# Shaping a minibinder for a flavin reductase

The target is a flavin reductase family protein from Actinomycetes: MAIRQPGTVAAPAEVREVLPVDSADPVTTLGFRTLMSGFPSGVAVVCAVDQQQRPHGMTCTSLCSVTVDPPTLLVSLQVASGTLHALRERGSFTLNLLHAQGQGTAELFASRDPDRFGRATWQPSPVVGAPWLTEAAFALAECRVSQLVPVGDHTLVIGAVVNIQQRPDTPLLYGLRQFASWPGHAG

The starting binder has 89 residues: NEINFSGDSMDPLDALEFMLKAARDMRAGRTAFSVESQIEIVREFRRALEAMMRRGLDTEEERRLARELQRELEELLRELEEEDRRQRR

Folding the sequences together gives this model.
Amino acid sequence: MAIRQPGTVAAPAEVREVLPVDSADPVTTLGFRTLMSGFPSGVAVVCAVDQQQRPHGMTCTSLCSVTVDPPTLLVSLQVASGTLHALRERGSFTLNLLHAQGQGTAELFASRDPDRFGRATWQPSPVVGAPWLTEAAFALAECRVSQLVPVGDHTLVIGAVVNIQQRPDTPLLYGLRQFASWPGHAG
Amino acid sequence: NEINFSGDSMDPLDALEFMLKAARDMRAGRTAFSVESQIEIVREFRRALEAMMRRGLDTEEERRLARELQRELEELLRELEEEDRRQRR
């Protein structure tokens, strides 16, 4: 078995050296928001209970699937959030996927209204006991926190999905800074 | 007017008030978190405060609360680290 000798390149190759590319203008907040607005999503409400059994919830579109084995998702939550504190304290949360008629609930849980849970129809979820928005959600995921990853003023919440309740329905969508329905459905 | 979701920037005044109340609750012992978890939370609050200050705070009230929060987090972290050392004995 012969040892292979290294080759030499006499002329420029297609592979370019990485040059410093720091002279571009910084990405603006407006530019980034505009970019992300062109990536439509579903709308969820993340819910948890604290040690005093008080319910917490917040509207979220920063959801993605991570892996199927084990079934894992993530959401990104603001650090200054009662929902994040509650799910850290209890180690569990629910994800409520809103149906097309759920815009009012999405707006409610995006607000600072102190009576949000008095204005919503909800019950404790069967496995983790966090709020299940039974009227506005067409799908529920019950999660245990597997990891919390801090990123600036947000924390990525990695959740292992331990139970699902769902029914066929049309999802609420958000994109281009507006709510929408799935094309071709009566909204 | 846009609706702010969890993936967007926090309203600075709301975020500062939340973190200040949470820090004061922890100092007063009104918390279910372990000392280790409180240290992690305080470090997260410090990172969030630094990010907010880097973007700039627009009002004197925001700047005043930010300075107050910075002092509270510094004192709380010192106290928690001392308590953590005692518990690791």

The site spans target helices, strands and loops. The binder's N-terminal loop runs past the target's R33, E107, Y174 and F179. Its first helix and the following loop cover the target's A80 to E89, while its second helix lies against the target's V79, R88, P150 and D153.

Every structure and binding verdict here is predicted, and none is measured. Each mutant carries binder substitutions and is compared with the incumbent, the best design so far.

## 1. What do D8Q, M10Y, D14Q and F18T do?

Predicted binding is reduced. The glutamines give up salt bridges to the target's R33 and R112, and Y10 leaves the methionine's site for target T29. F18 covers the target's A80, S81, G82 and H85, whereas the small threonine reaches only A80. Any of these losses could contribute.

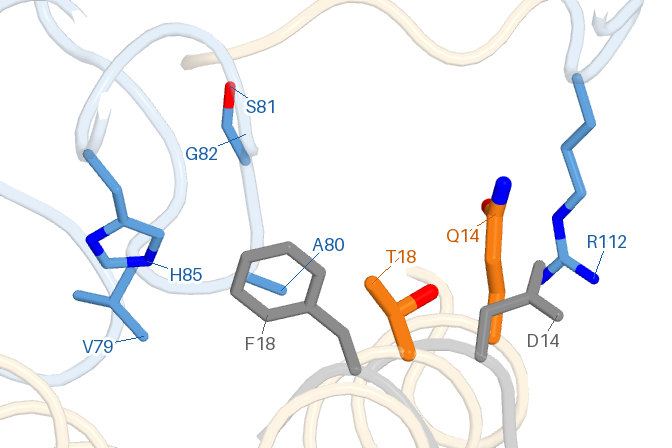
F18T and D14Q beside target A80, H85 and R112, with old side chains gray, new ones orange and target residues blue. In every panel, a dashed line is a polar contact in that particular model; some don't hold up in repeat predictions, and the text doesn't count them.

## 2. How do F5L and A15M fare?

They are predicted to weaken binding sharply, leaving no reliable pose. Leucine may fit poorly where F5 meets the target's T59, T61, A110, Y174 and F179. Alternatively, methionine may crowd the spot where A15 grazes target A80.

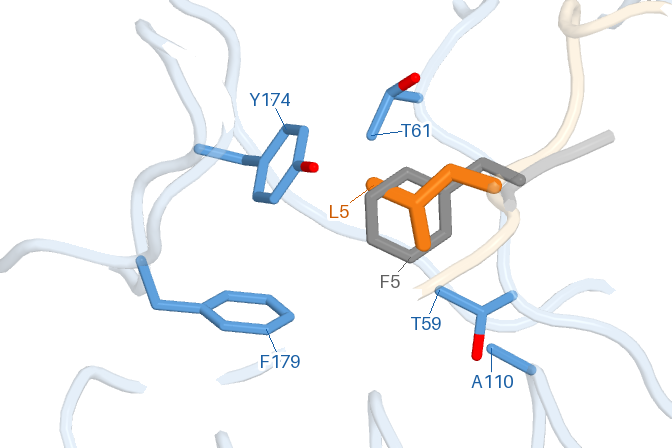
F5L among target T59, T61, A110, Y174 and F179.

## 3. What about A15Y and A32Y?

Predicted binding is greatly reduced, and the binder cannot be placed with confidence. The alanines sit close to the target, A15 by its A80 and A32 against its Q51 and E89, so there may be no room for a ring at one or both.

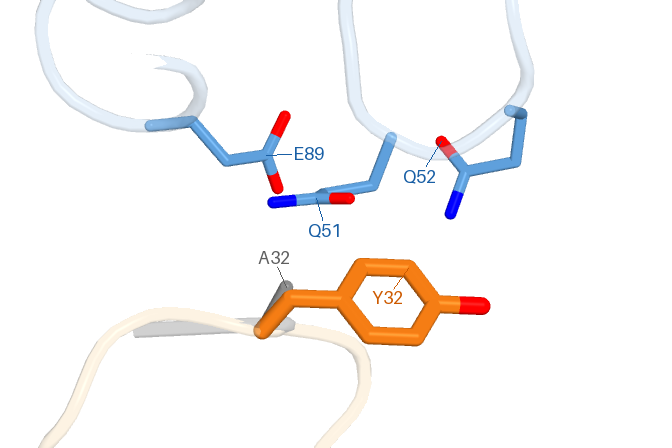
A32Y laid onto the incumbent's pose, near target Q51 and E89.

## 4. What happens with S6D and M10Q?

Predicted binding is improved, making this the incumbent. Position 6 trades contacts with the target's C60, S76 and H154 for packing on its M36 and a hydrogen bond to its T61. Q10 stays against target Q78 and A80 and adds a hydrogen bond to the A80 backbone, which methionine's side chain cannot donate. These polar pairings plausibly help, alongside new hydrogen bonds from binder I3 and S9.

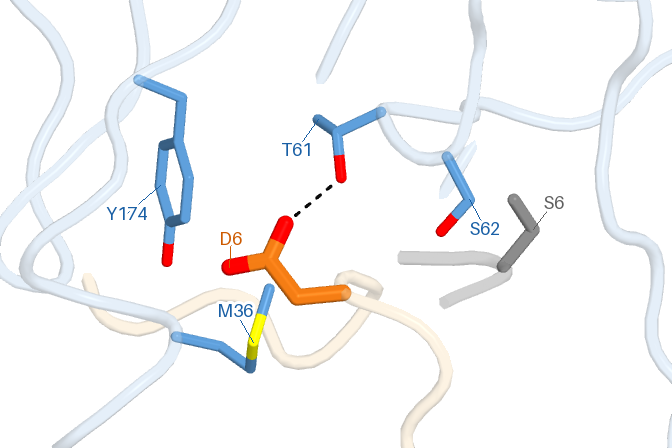
S6D near target M36 and T61, with the old binder laid onto the new pose.

## 5. How does the binder take A32R, E40W, A48Q and R55N?

Predicted binding drops steeply, with no dependable pose. E40W and R55N remove the charges that pair with the target's R88 and D153. Larger side chains also replace A32, beside target Q51 and E89, and A48, against target V79 and D153, so crowding is another candidate.

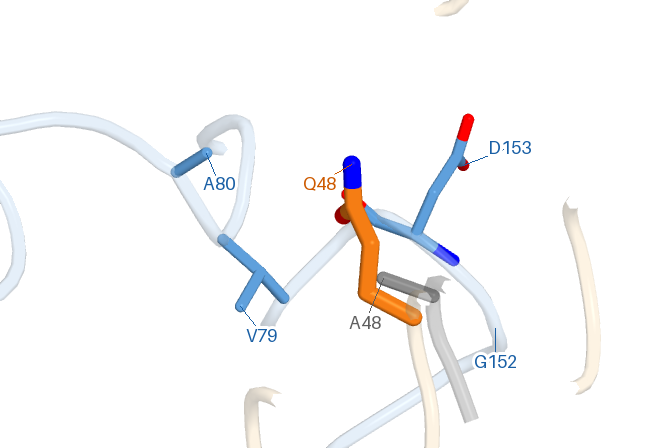
A48Q beside target V79 and D153.

## 6. What comes of I3K and F45Y?

Predicted binding is essentially unchanged, and the incumbent stays. K3 only brushes the target's Y174 and R177, giving up isoleucine's packing and backbone hydrogen bond. Y45 keeps target V79 but loses H85, while binder M19 gains target A80. Either the losses matter little or the gain offsets them.

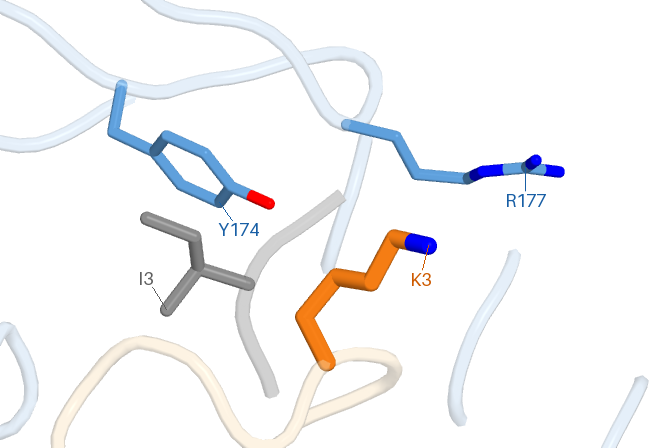
I3K near target Y174 and R177, with the old binder laid onto the new pose.

## 7. Do N1E and R55V make a difference?

The pair is predicted to weaken binding. Neither new residue holds a target contact. N1 only skims target E107, so losing the R55 salt bridge to target D153 seems the likelier cause, though E1 could also repel E107.

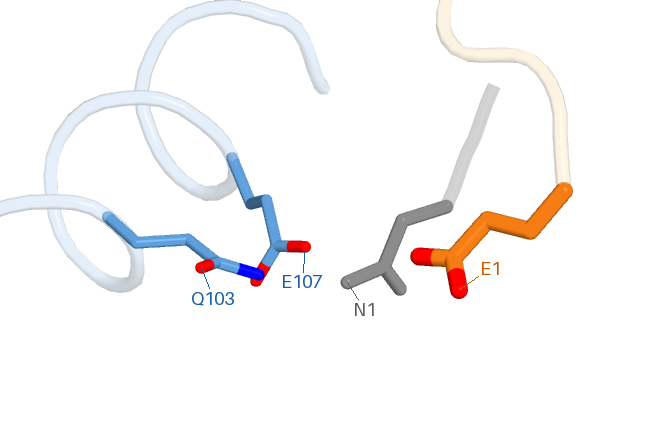
N1E near target Q103 and E107.

## 8. Where do N1K and F18Q lead?

Predicted binding is much reduced. The pose shifts, and Q18 leaves the target's A80 to H85 patch for its R112, while K1 finds no lasting partner. As in mutant 1, this suggests that the patch prefers a broad, nonpolar ring.

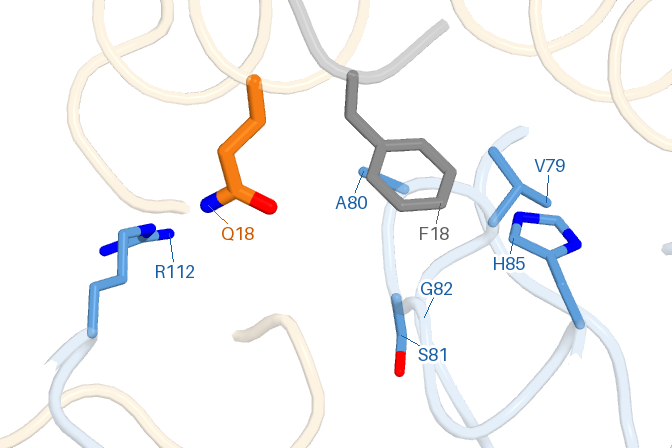
F18Q with target A80, H85 and R112.

## 9. What follows from F5I, D8Y, A32S and F45Y?

Together they are predicted to strengthen binding, and all four enter the incumbent. I5 keeps the target's aromatic Y174 and F179 while releasing its T59 and T61. Y8 exchanges a salt bridge for packing across the target's F32, R33 and M36, whose ring and long side chains plausibly suit tyrosine. S32 adds a hydrogen bond to target Q51 with little extra bulk, and Y45 rests on target V79. No single substitution can claim the gain.

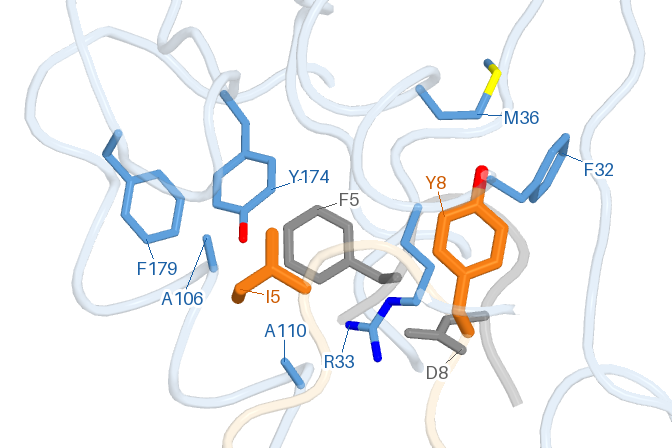
F5I and D8Y with target F32, R33, M36, Y174 and F179.

## 10. How do F18Y, M19Y, Y45R and A48G play out?

Predicted binding falls heavily, and no trustworthy pose emerges. All four original residues touch the target's V79 or A80. Added bulk, a new charge and a helix-loosening glycine could each disturb that close, nonpolar fit.

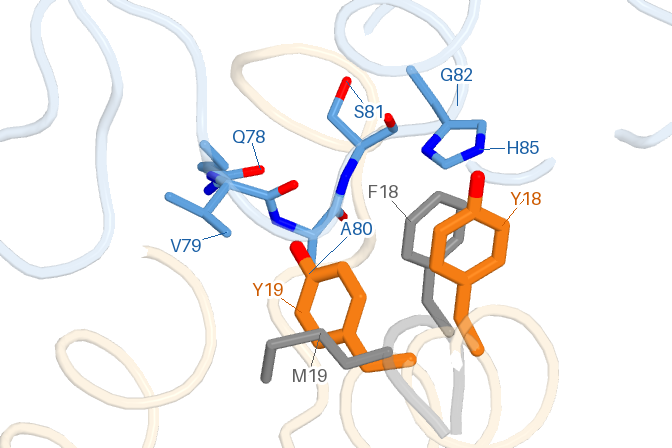
F18Y and M19Y laid onto the incumbent's pose, near target V79, A80 and H85.

## 11. What is the effect of I5V, F18I, F33K and Y45L?

They are predicted to weaken binding severely, leaving the pose uncertain. Three rings that cover the target between V79 and E89 disappear, and valine offers less surface to its Y174 and F179. Lost packing is a reasonable explanation.

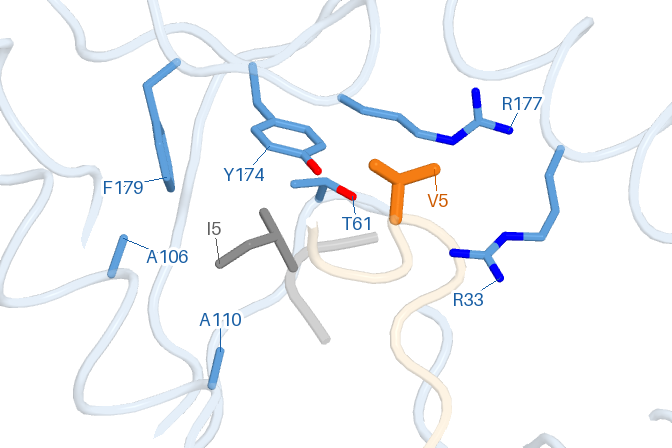
I5V laid onto the incumbent's pose, near target Y174 and F179.

## 12. What changes with F33I and R47V?

Predicted binding is reduced. F33 spans the target's H85, R88 and E89, but isoleucine reaches only E89, perhaps for want of a flat face to lay along that helix. Position 47 also moves from target P150 to G152.

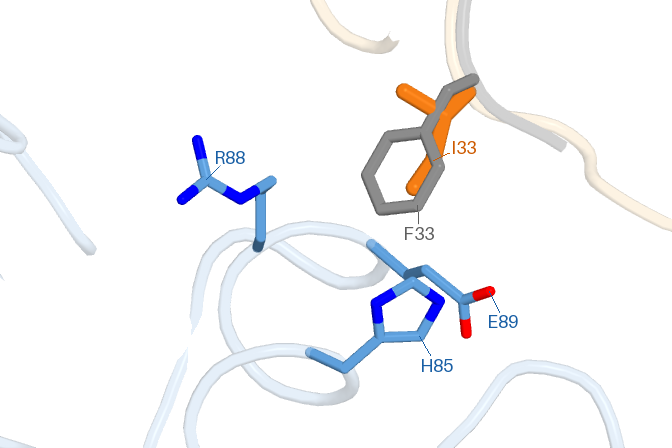
F33I against target H85, R88 and E89.

## 13. How do I3K and R47T compare?

Predicted binding is improved, and this mutant becomes the incumbent. K3 lets go of target A110 but stays against the acidic E107, where positive charge may help, although no salt bridge appears. T47 swaps target P150 for G152, and binder S32 gains packing on target E89. I3K also appears in the neutral mutant 6, so its own contribution is unclear.

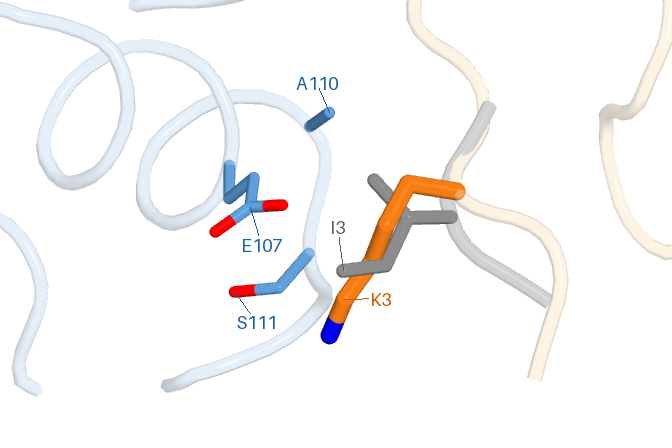
I3K beside target E107 and A110.

## 14. What do I5R, E17Y, F18H and E44Q bring?

Predicted binding is greatly reduced, and the pose moves. R5 loses isoleucine's hold on the target's E107, Y174 and F179, and Y17 makes no stable contact. H18 keeps most of the phenylalanine's patch but misses target G82. Q44 retains a hydrogen bond to target R88 in place of the salt bridge. Losses of packing and charge pairing may add up.

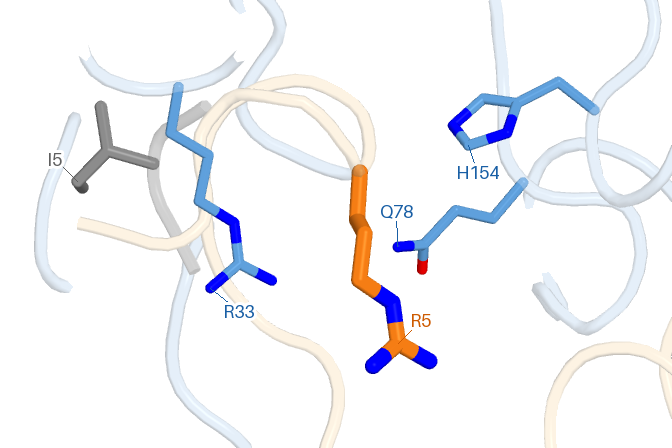
I5R with target R33, Q78 and H154, the old binder laid onto the new pose.

## 15. What results from Y8S, S9G, F33L and R78A?

This set is predicted to weaken binding substantially. S8 cannot match tyrosine's packing on the target's F32 and R33, and G9 loses a hydrogen bond to that arginine. L33, like isoleucine earlier, reaches only target E89. Binder position 78 has no steady target contact either way.

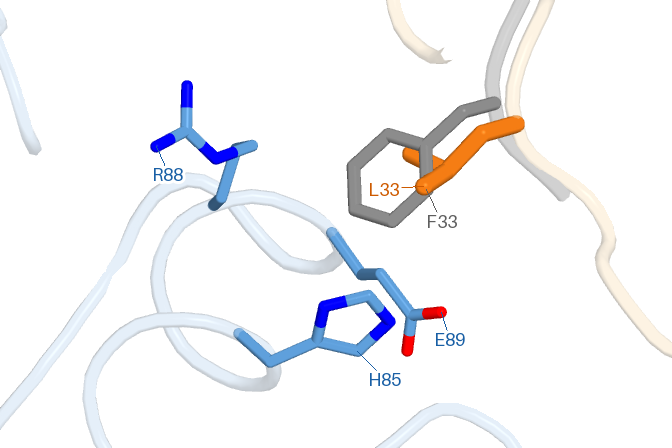
F33L against target H85, R88 and E89.

## 16. How do G7V and T47S perform?

Predicted binding is reduced. The local contacts do not explain why: V7 keeps the backbone hydrogen bond to target H154, and S47 forms one to the backbone of target G152. Valine may strain the loop, since binder E2 and Y8 lose contacts with target R33, and N4 with target Q78.

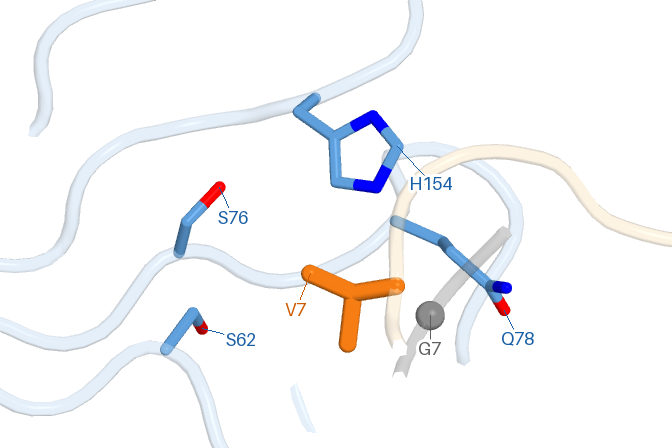
G7V near target Q78 and H154.

## What does this target want?

The best design is mutant 13, carrying I3K, F5I, S6D, D8Y, M10Q, A32S, F45Y and R47T. Its predicted binding is greatly improved over the start, and its interface is confidently modelled.

Its sequence is: NEKNIDGYSQDPLDALEFMLKAARDMRAGRTSFSVESQIEIVREYRTALEAMMRRGLDTEEERRLARELQRELEELLRELEEEDRRQRR

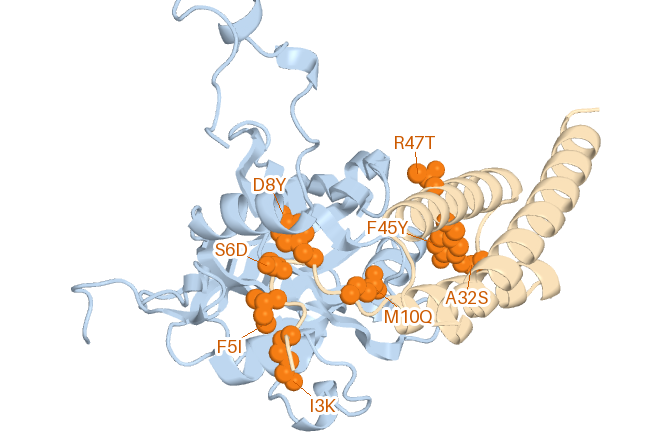
The final complex, with the target pale blue, the binder pale orange and side chains that differ from the start as orange spheres.

The predictions favor aromatic rings across the target's V79 to E89 stretch: phenylalanine at binder positions 18 and 33, and tyrosine or phenylalanine at 45. Nearby, they favor small residues at 32 and 48, and a hydrogen-bonding glutamine at 10. Binder D14, E44 and R55 supply opposite charges to the target's R112, R88 and D153, respectively.

In the N-terminal loop, the favored pattern is a hydrophobic isoleucine at 5 against target Y174 and F179, glycine at 7, and tyrosine at 8 against target F32 and R33. Acidic E2 and D6 both pair with that arginine in the final model.

The predictions argue against replacing F18 or F33, removing the helices' salt bridges, putting charge at 5, or adding bulk at 15, 32 or 48. Because every mutant combines substitutions, each of these preferences remains an inference.